Stepwise editing of a minibinder against a Leptospira holin

The target was a holin from Leptospira.

Target sequence: MFTQEQINWAVGVTTTLISFFLKDIYGQIKEAKRVAYEAKNQSDLQGKDITNLNKDMVEIKAKLDSLNNTALRVDTTFATLTTILQELKEDRKR

Starting binder sequence: PSIKERVEKAKEETKEKKAKVKKLQKELKEKFKENGDPKGIEELKEEFEFYSMAADAQIDADESLIEIIEEMLKEN

Predicted complex (target, then binder):
Amino acid sequence: MFTQEQINWAVGVTTTLISFFLKDIYGQIKEAKRVAYEAKNQSDLQGKDITNLNKDMVEIKAKLDSLNNTALRVDTTFATLTTILQELKEDRKR
Amino acid sequence: PSIKERVEKAKEETKEKKAKVKKLQKELKEKFKENGDPKGIEELKEEFEFYSMAADAQIDADESLIEIIEEMLKEN
């Protein structure tokens, strides 16, 4: 049994194991980066969806305010018509 | 202004408001269709139903009162 050959064999095995370990770590880092990029992309898409929803909600609220204000003017018209009706009824009483 | 002039102005106002109400109702229905029913939109849909019903009822009341007044004016 050669002591120098045992040392060489141990160095070769150790170097090989370290190389596999480093390849595995490097692969895990690349996979973690890929997952992080996918999560970031999904977060950015969700942010755009929320922004579009908020824009539409502001527009809807503005149109609802316009609908309510339009109905109020119809109420003013009804008061005018009611006054006209009372005037006509009073004219008929003589 | 004369009663007939005031009635004609009221008719024109009612017609314009009816047209605007119908346009707003159509546009809002389209927006609700595009956005589905997330909770914020669902609350706005409830407001739409209430304001829409109130506006339609007020227009119907105006039109009915106009018809009554015009019939009374014809008797004279």

All structures and binding effects described here were computed rather than measured, so however plausible, they remain predictions.

The first step applied E13Q/F48L/Y51D to the starting binder, which served as the working design. Glu13 had hydrogen-bonded to the target's Thr77, while Phe48 and Tyr51 covered its Leu64 and Leu67, with Tyr51 also reaching Asn68. The variant ranked worse and was dropped. Gln13 only grazed Thr77, and each smaller replacement for an aromatic residue retained just one leucine. Losing nonpolar cover while placing a charge against Leu67 was probably costly.

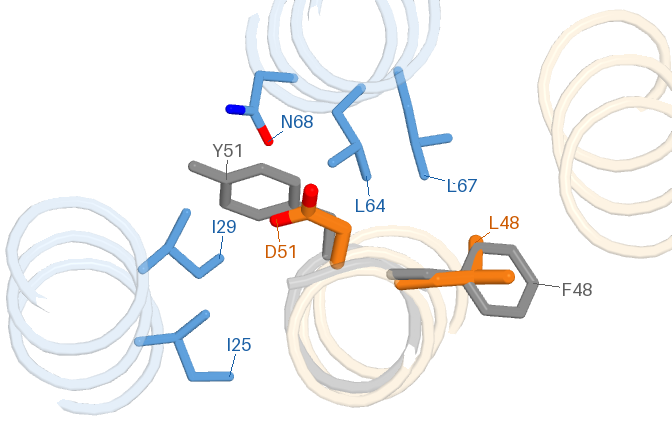
Y51D and F48L near the target's Leu64, Leu67 and Asn68, with old side chains gray, new ones orange and target residues blue. Dashes in these pictures mark polar contacts in a single prediction; the text counts only contacts that most of the models share.

Step 2 tested L44I/E75L. Leu44 had lain against the target's Met57, Ile60, Lys61 and Leu64, and Glu75 had formed a salt bridge with its Arg92. Predicted affinity fell, and neither edit was kept. Ile44 reached only Met57, and Leu75 scarcely met Arg92. Isoleucine branches closer to the backbone than leucine and may have fitted this patch less well.

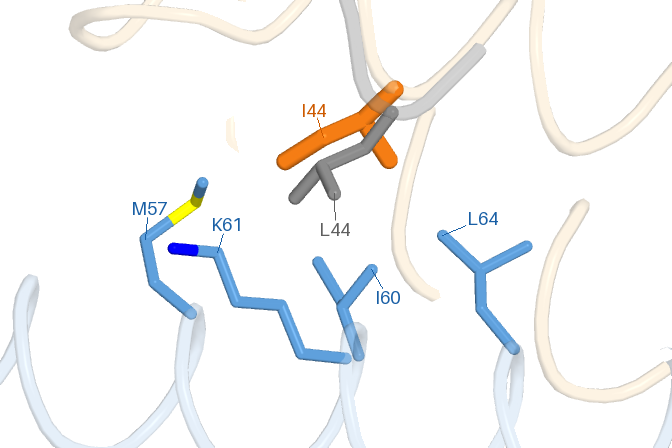
L44I beside the target's Met57, Ile60, Lys61 and Leu64.

Step 3 combined K17R/L24F/E75D. Lys17 had rested on the target's Thr70, Leu24 on its Lys63, Ser66 and Leu67, and Glu75 on its Arg92. The modelled interface deteriorated, so the starting binder stayed. Arg17 gained a salt bridge to the target's Asp75, but Phe24 exchanged Lys63 for Thr70 and the shortened residue 75 nearly lost Arg92. The larger ring may have disturbed neighboring packing.

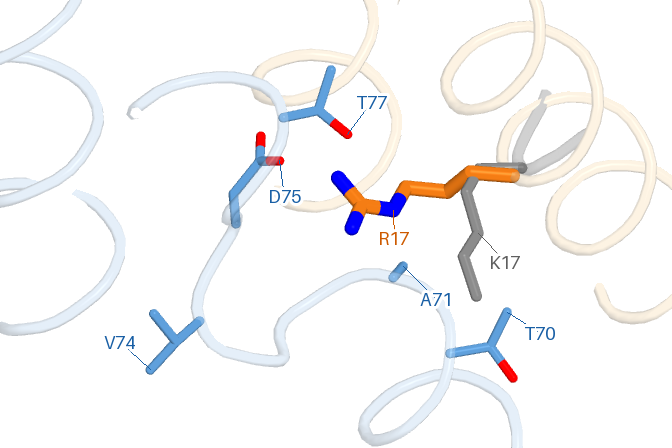
K17R near the target's Thr70, Val74 and Asp75.

In step 4 the edits were K31L/E34K/E47K. Lys31 had bridged to the target's Asp56 and Glu59 and touched its Ile60. Glu34 had sat near the like-charged Asp56, and Glu47 had only brushed the target's Leu64. This variant ranked better and became the working design. Leu31 packed against Asp56, Glu59, Ile60 and Lys63, Lys34 paired with Asp56, and Lys47 remained peripheral. Turning repulsion into attraction while adding nonpolar packing plausibly explained the gain, though no edit was tested alone.

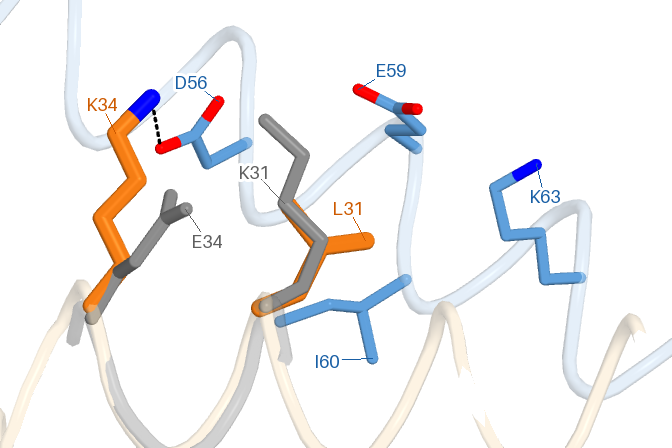
K31L and E34K with the target's Asp56, Glu59, Ile60 and Lys63.

Step 5 introduced Q58G/D62N. Gln58 had made only glancing contact with the target's Thr70, Arg73 and Phe78, while Asp62 had touched its Leu81 and lain near its acidic Asp75. Predicted affinity rose, and both edits were carried forward. Asn62 hydrogen-bonded to the backbone of the target's Val74 and packed on Phe78 and Leu81. Gly58 hardly touched Val74, but the binder's Lys17 and Ile59 now reached it. Removing a charge and a loosely used side chain may have let the helices settle together.

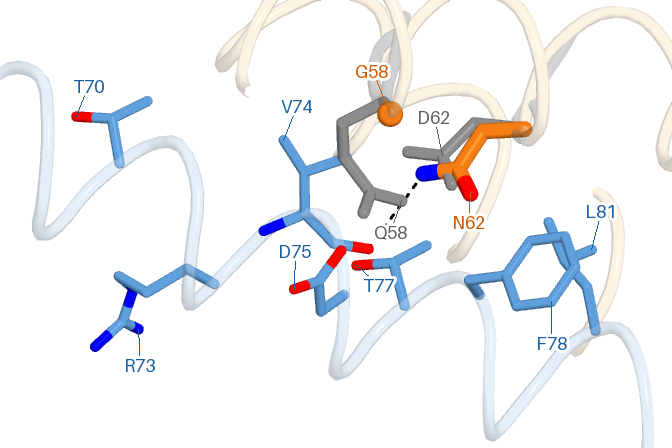
D62N and Q58G near the target's Val74, Asp75, Phe78 and Leu81.

Step 6 made the single edit V21W, at a valine nestled against the target's Leu67 and Thr70. The predicted effect was strongly negative, and valine stayed. Trp21 kept only Thr70, and the binder's Ala55 and Ile59 lost their contacts. The ring was probably too large for this space.

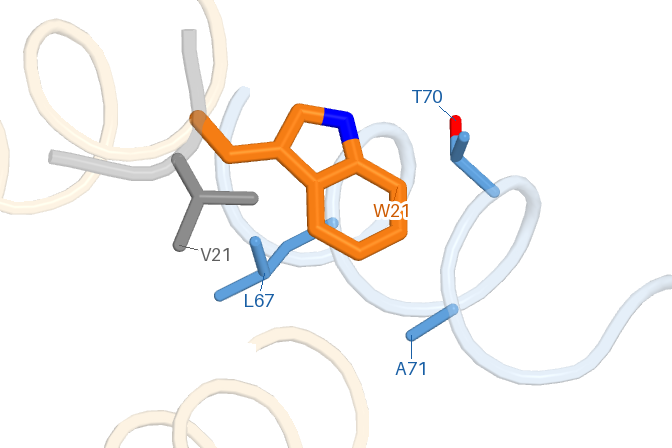
V21W beside the target's Leu67, Thr70 and Ala71.

Step 7 tried E75D alone, shortening the residue that bridged to the target's Arg92. The ranking was essentially unchanged, and the edit was not adopted. Aspartate hardly reached Arg92, suggesting that this terminal salt bridge contributed little and that the other edits accounted for the loss in step 3.

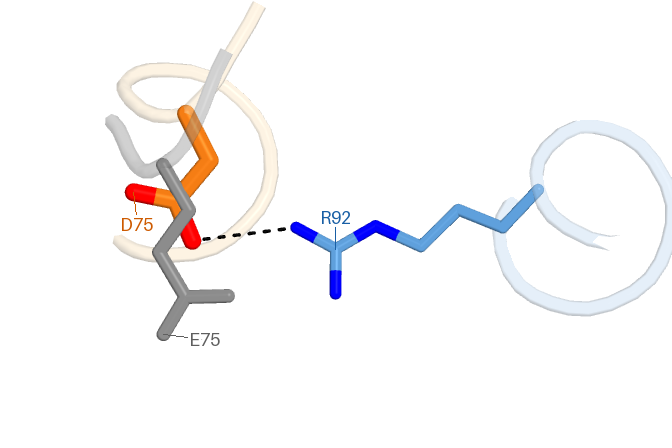
E75D near the target's Arg92.

Step 8, N62V, replaced the asparagine that bonded to the backbone of the target's Val74 and touched its Phe78 and Leu81. Predicted affinity held about level, and asparagine was retained. Valine preserved the packing without the hydrogen bond. Being uncharged and fitting the site may have mattered more here than the bond itself.

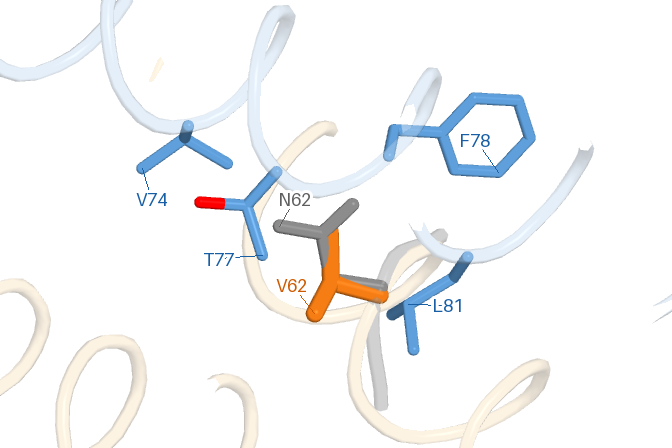
N62V with the target's Val74, Phe78 and Leu81.

Step 9 brought together L24I/K34E/N62P. Leu24 had packed on the target's Lys63, Ser66 and Leu67, Lys34 had paired with its Asp56, and Asn62 had engaged its Val74, Phe78 and Leu81. The variant ranked far worse and was discarded. Ile24 kept the same partners, but Glu34 restored the repulsion with Asp56, and Pro62 made only faint contact. Proline also tends to break helices, so the edits at 34 and 62 were the likelier causes.

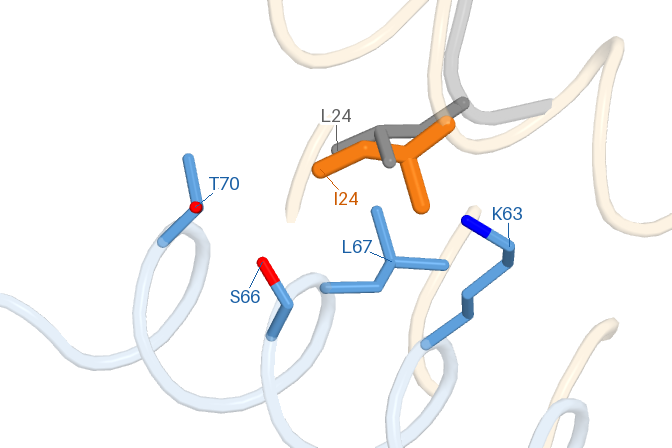
L24I beside the target's Lys63, Ser66 and Leu67.

In step 10, L28Q altered a leucine lying against the target's Ile60, Lys63 and Leu64. The modelled interface deteriorated sharply, and leucine stayed. Gln28 packed only on Ile60, although it also hydrogen-bonded to that residue's backbone. The new bond apparently could not repay the cost of putting a polar amide in a hydrophobic patch.

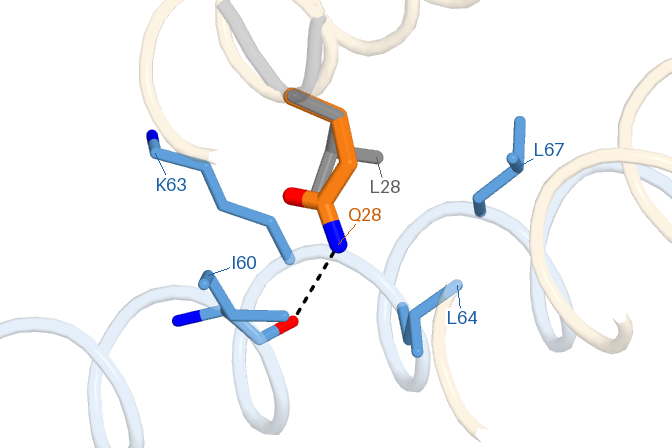
L28Q among the target's Ile60, Lys63 and Leu64.

Step 11 tested L28F/N62I/M72F. Leu28 had occupied the target's Ile60 patch, Asn62 had adjoined its Phe78 and Leu81, and Met72 had contacted its Leu85, Leu88 and Arg92. Predicted affinity fell steeply, and the set was rejected. The variant could not be placed reliably on the target, so contacts offered no explanation. Crowding by the bulkier side chains was one possibility.

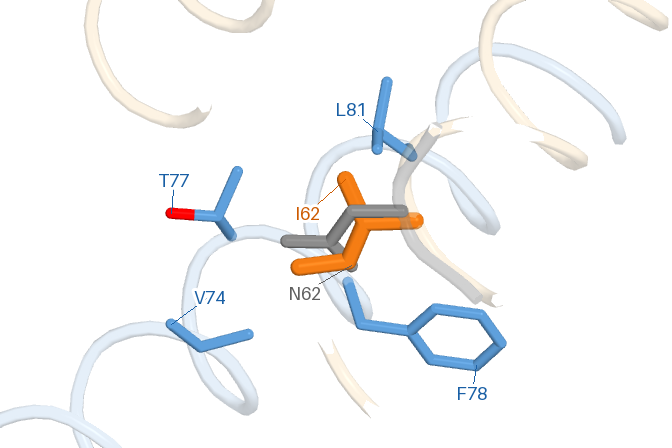
N62I, overlaid on the earlier design's pose, near the target's Val74, Phe78 and Leu81.

Step 12 was A55W, at an alanine facing the target's Ala71. It ranked far worse and was set aside. Trp55 touched the target's Leu67, Thr70 and Ala71 and bonded to the Leu67 backbone, but the binder's Lys17 lost its packing on Thr70, Arg73 and Val74. The ring probably made its own contacts by disturbing an already close fit.

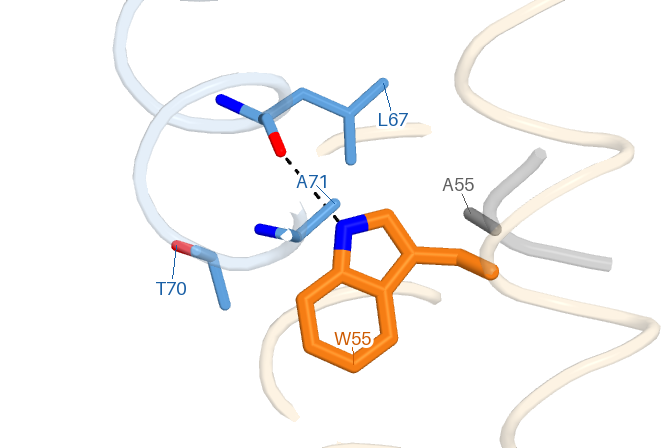
A55W against the target's Leu67, Thr70 and Ala71.

Step 13 examined N35L. Asn35 had touched the target's Leu53 and Asp56, hydrogen-bonding to the latter. The predicted effect was negative, so asparagine remained. Leu35 touched both residues but could not form the bond, suggesting that this carboxylate was better served by a polar partner.

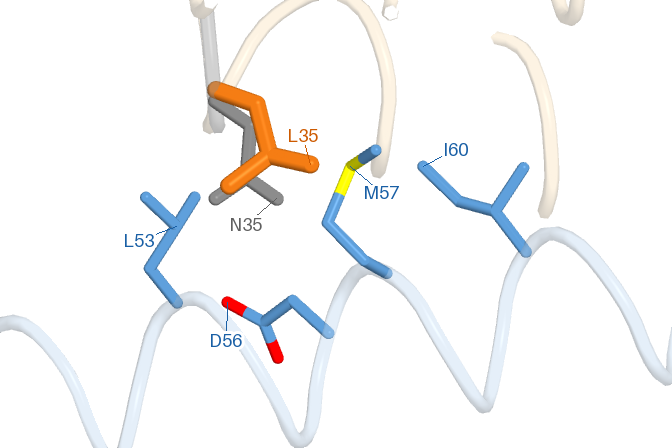
N35L near the target's Leu53 and Asp56.

With M72N, step 14 changed a methionine that had packed on the target's Leu85, Leu88 and Arg92 and made a backbone hydrogen bond with Arg92. The ranking hardly moved, and the working design stood. Asn72 gave up the packing but still bonded to Arg92, another sign that this end of the interface was tolerant.

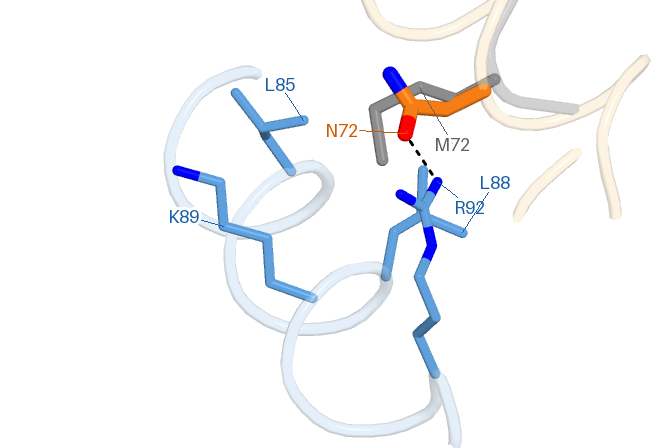
M72N near the target's Leu85, Leu88 and Arg92.

Step 15 joined K17R/F32Y/A55L. Lys17 had lain along the target's Thr70, Val74 and like-charged Arg73, Phe32 against its Ile60, and Ala55 against its Ala71. Predicted affinity dropped greatly, and none was kept. Arg17 added hydrogen bonds to the target's Thr77 and Arg73 backbone, and Tyr32 retained Ile60. Leu55 extended to the target's Leu67, while the binder's Tyr51 lost both that residue and Leu64. As in step 12, bulk at position 55 was a likely culprit.

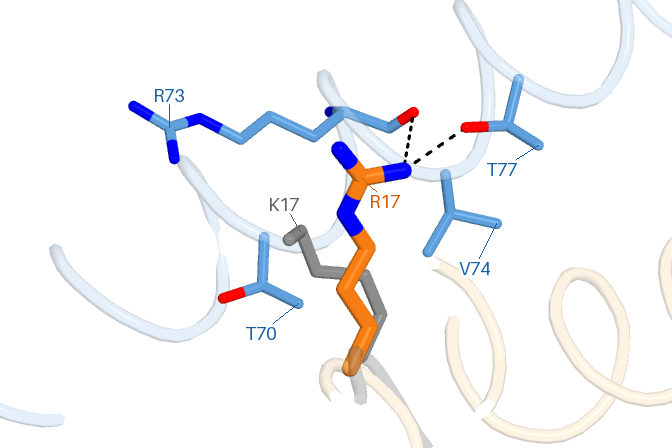
K17R with the target's Thr70, Arg73, Val74 and Thr77.

The edits in step 16 were V21T/I41N. Val21 had contacted the target's Leu67 and Thr70, and Ile41 its Leu53 and Met57. The modelled interface deteriorated, and the pair was dropped. Both polar replacements made only marginal contact. Threonine is about the size of valine, so polarity was a plausible cause, though the blame could not be divided between the sites.

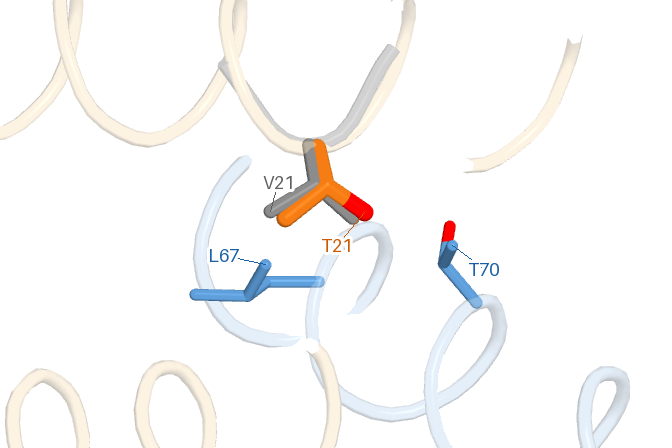
V21T beside the target's Leu67 and Thr70.

Step 17 tried E27D/P38L/S52V. Glu27 had paired with the target's Lys63, the loop residue Pro38 had touched its Leu53, and Ser52 had skimmed its Leu67. The variant ranked worse and was not kept. Each new residue preserved those contacts, but the binder's Asn35 and Ile41 lost Leu53. Replacing the rigid proline may have loosened the turn between the helices.

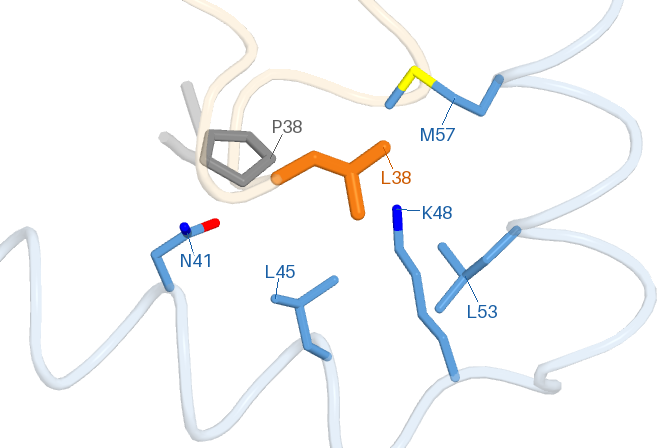
P38L near the target's Leu53 and Met57.

In step 18, L73A trimmed a leucine resting on the target's Leu88. The predicted effect was neutral, and leucine was retained. Ala73 had no persistent contact with the target, so this packing near the binder's end appeared dispensable.

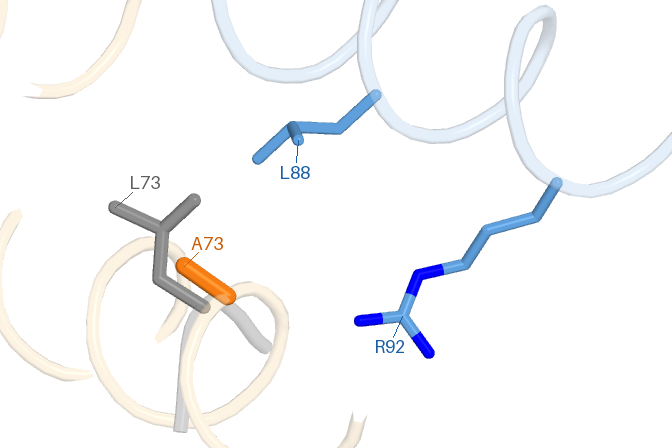
L73A near the target's Leu88 and Arg92.

Step 19 made the edit K17Q. Lys17 had packed on the target's Thr70, Arg73 and Val74, with its positive charge close to that of Arg73. The modelled interface improved, and the edit was kept. Gln17 still packed on Thr70 and Val74 and hydrogen-bonded to the Arg73 backbone and the target's Thr77. Bonding without a repelling charge probably helped, although the binder's Lys20 now lay near Arg73.

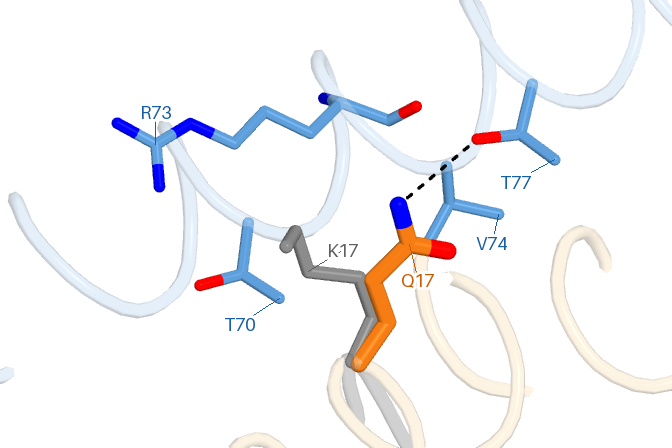
K17Q with the target's Thr70, Arg73, Val74 and Thr77.

The best design thus carried K17Q/K31L/E34K/E47K/Q58G/D62N. It ranked far better than the starting binder, and its interface was predicted with confidence.

Final binder sequence: PSIKERVEKAKEETKEQKAKVKKLQKELKELFKKNGDPKGIEELKEKFEFYSMAADAGIDANESLIEIIEEMLKEN

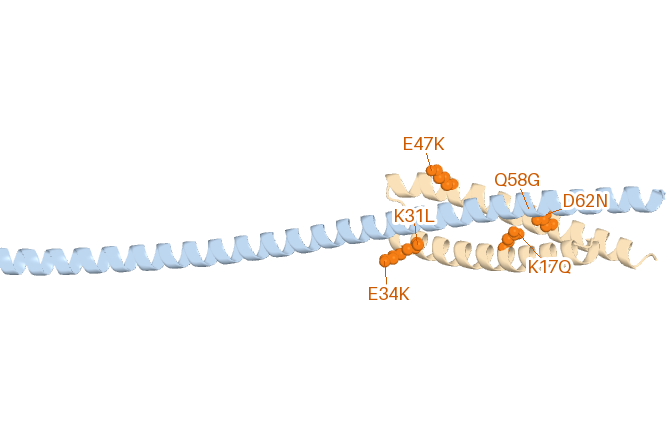
The final complex, with the target pale blue, the binder pale orange and side chains that differ from the start as orange spheres.

For this target, the predictions favored closely fitted nonpolar side chains along its helical face, especially around its Ile60, Leu64, Leu67 and Ala71. On the binder, single edits supported leucine at 28, valine at 21 and a small residue at 55. Combined edits suggested, less firmly, leucine at 31 and 44 and aromatic residues at 48 and 51.

Around that core, the predictions favored matching the target's polar groups. Its Asp56 suited a hydrogen-bond donor at binder position 35 and probably a positive charge at 34. Its Arg73 and Thr77 suited a neutral amide at 17, and its surface near Asp75 and Phe78 accepted uncharged asparagine or valine at 62. Binder positions 72, 73 and 75 tolerated the single edits tried. The features to avoid were bulk at 21 or 55, polar groups in the hydrophobic core, like charges facing each other and, probably, proline within a helix.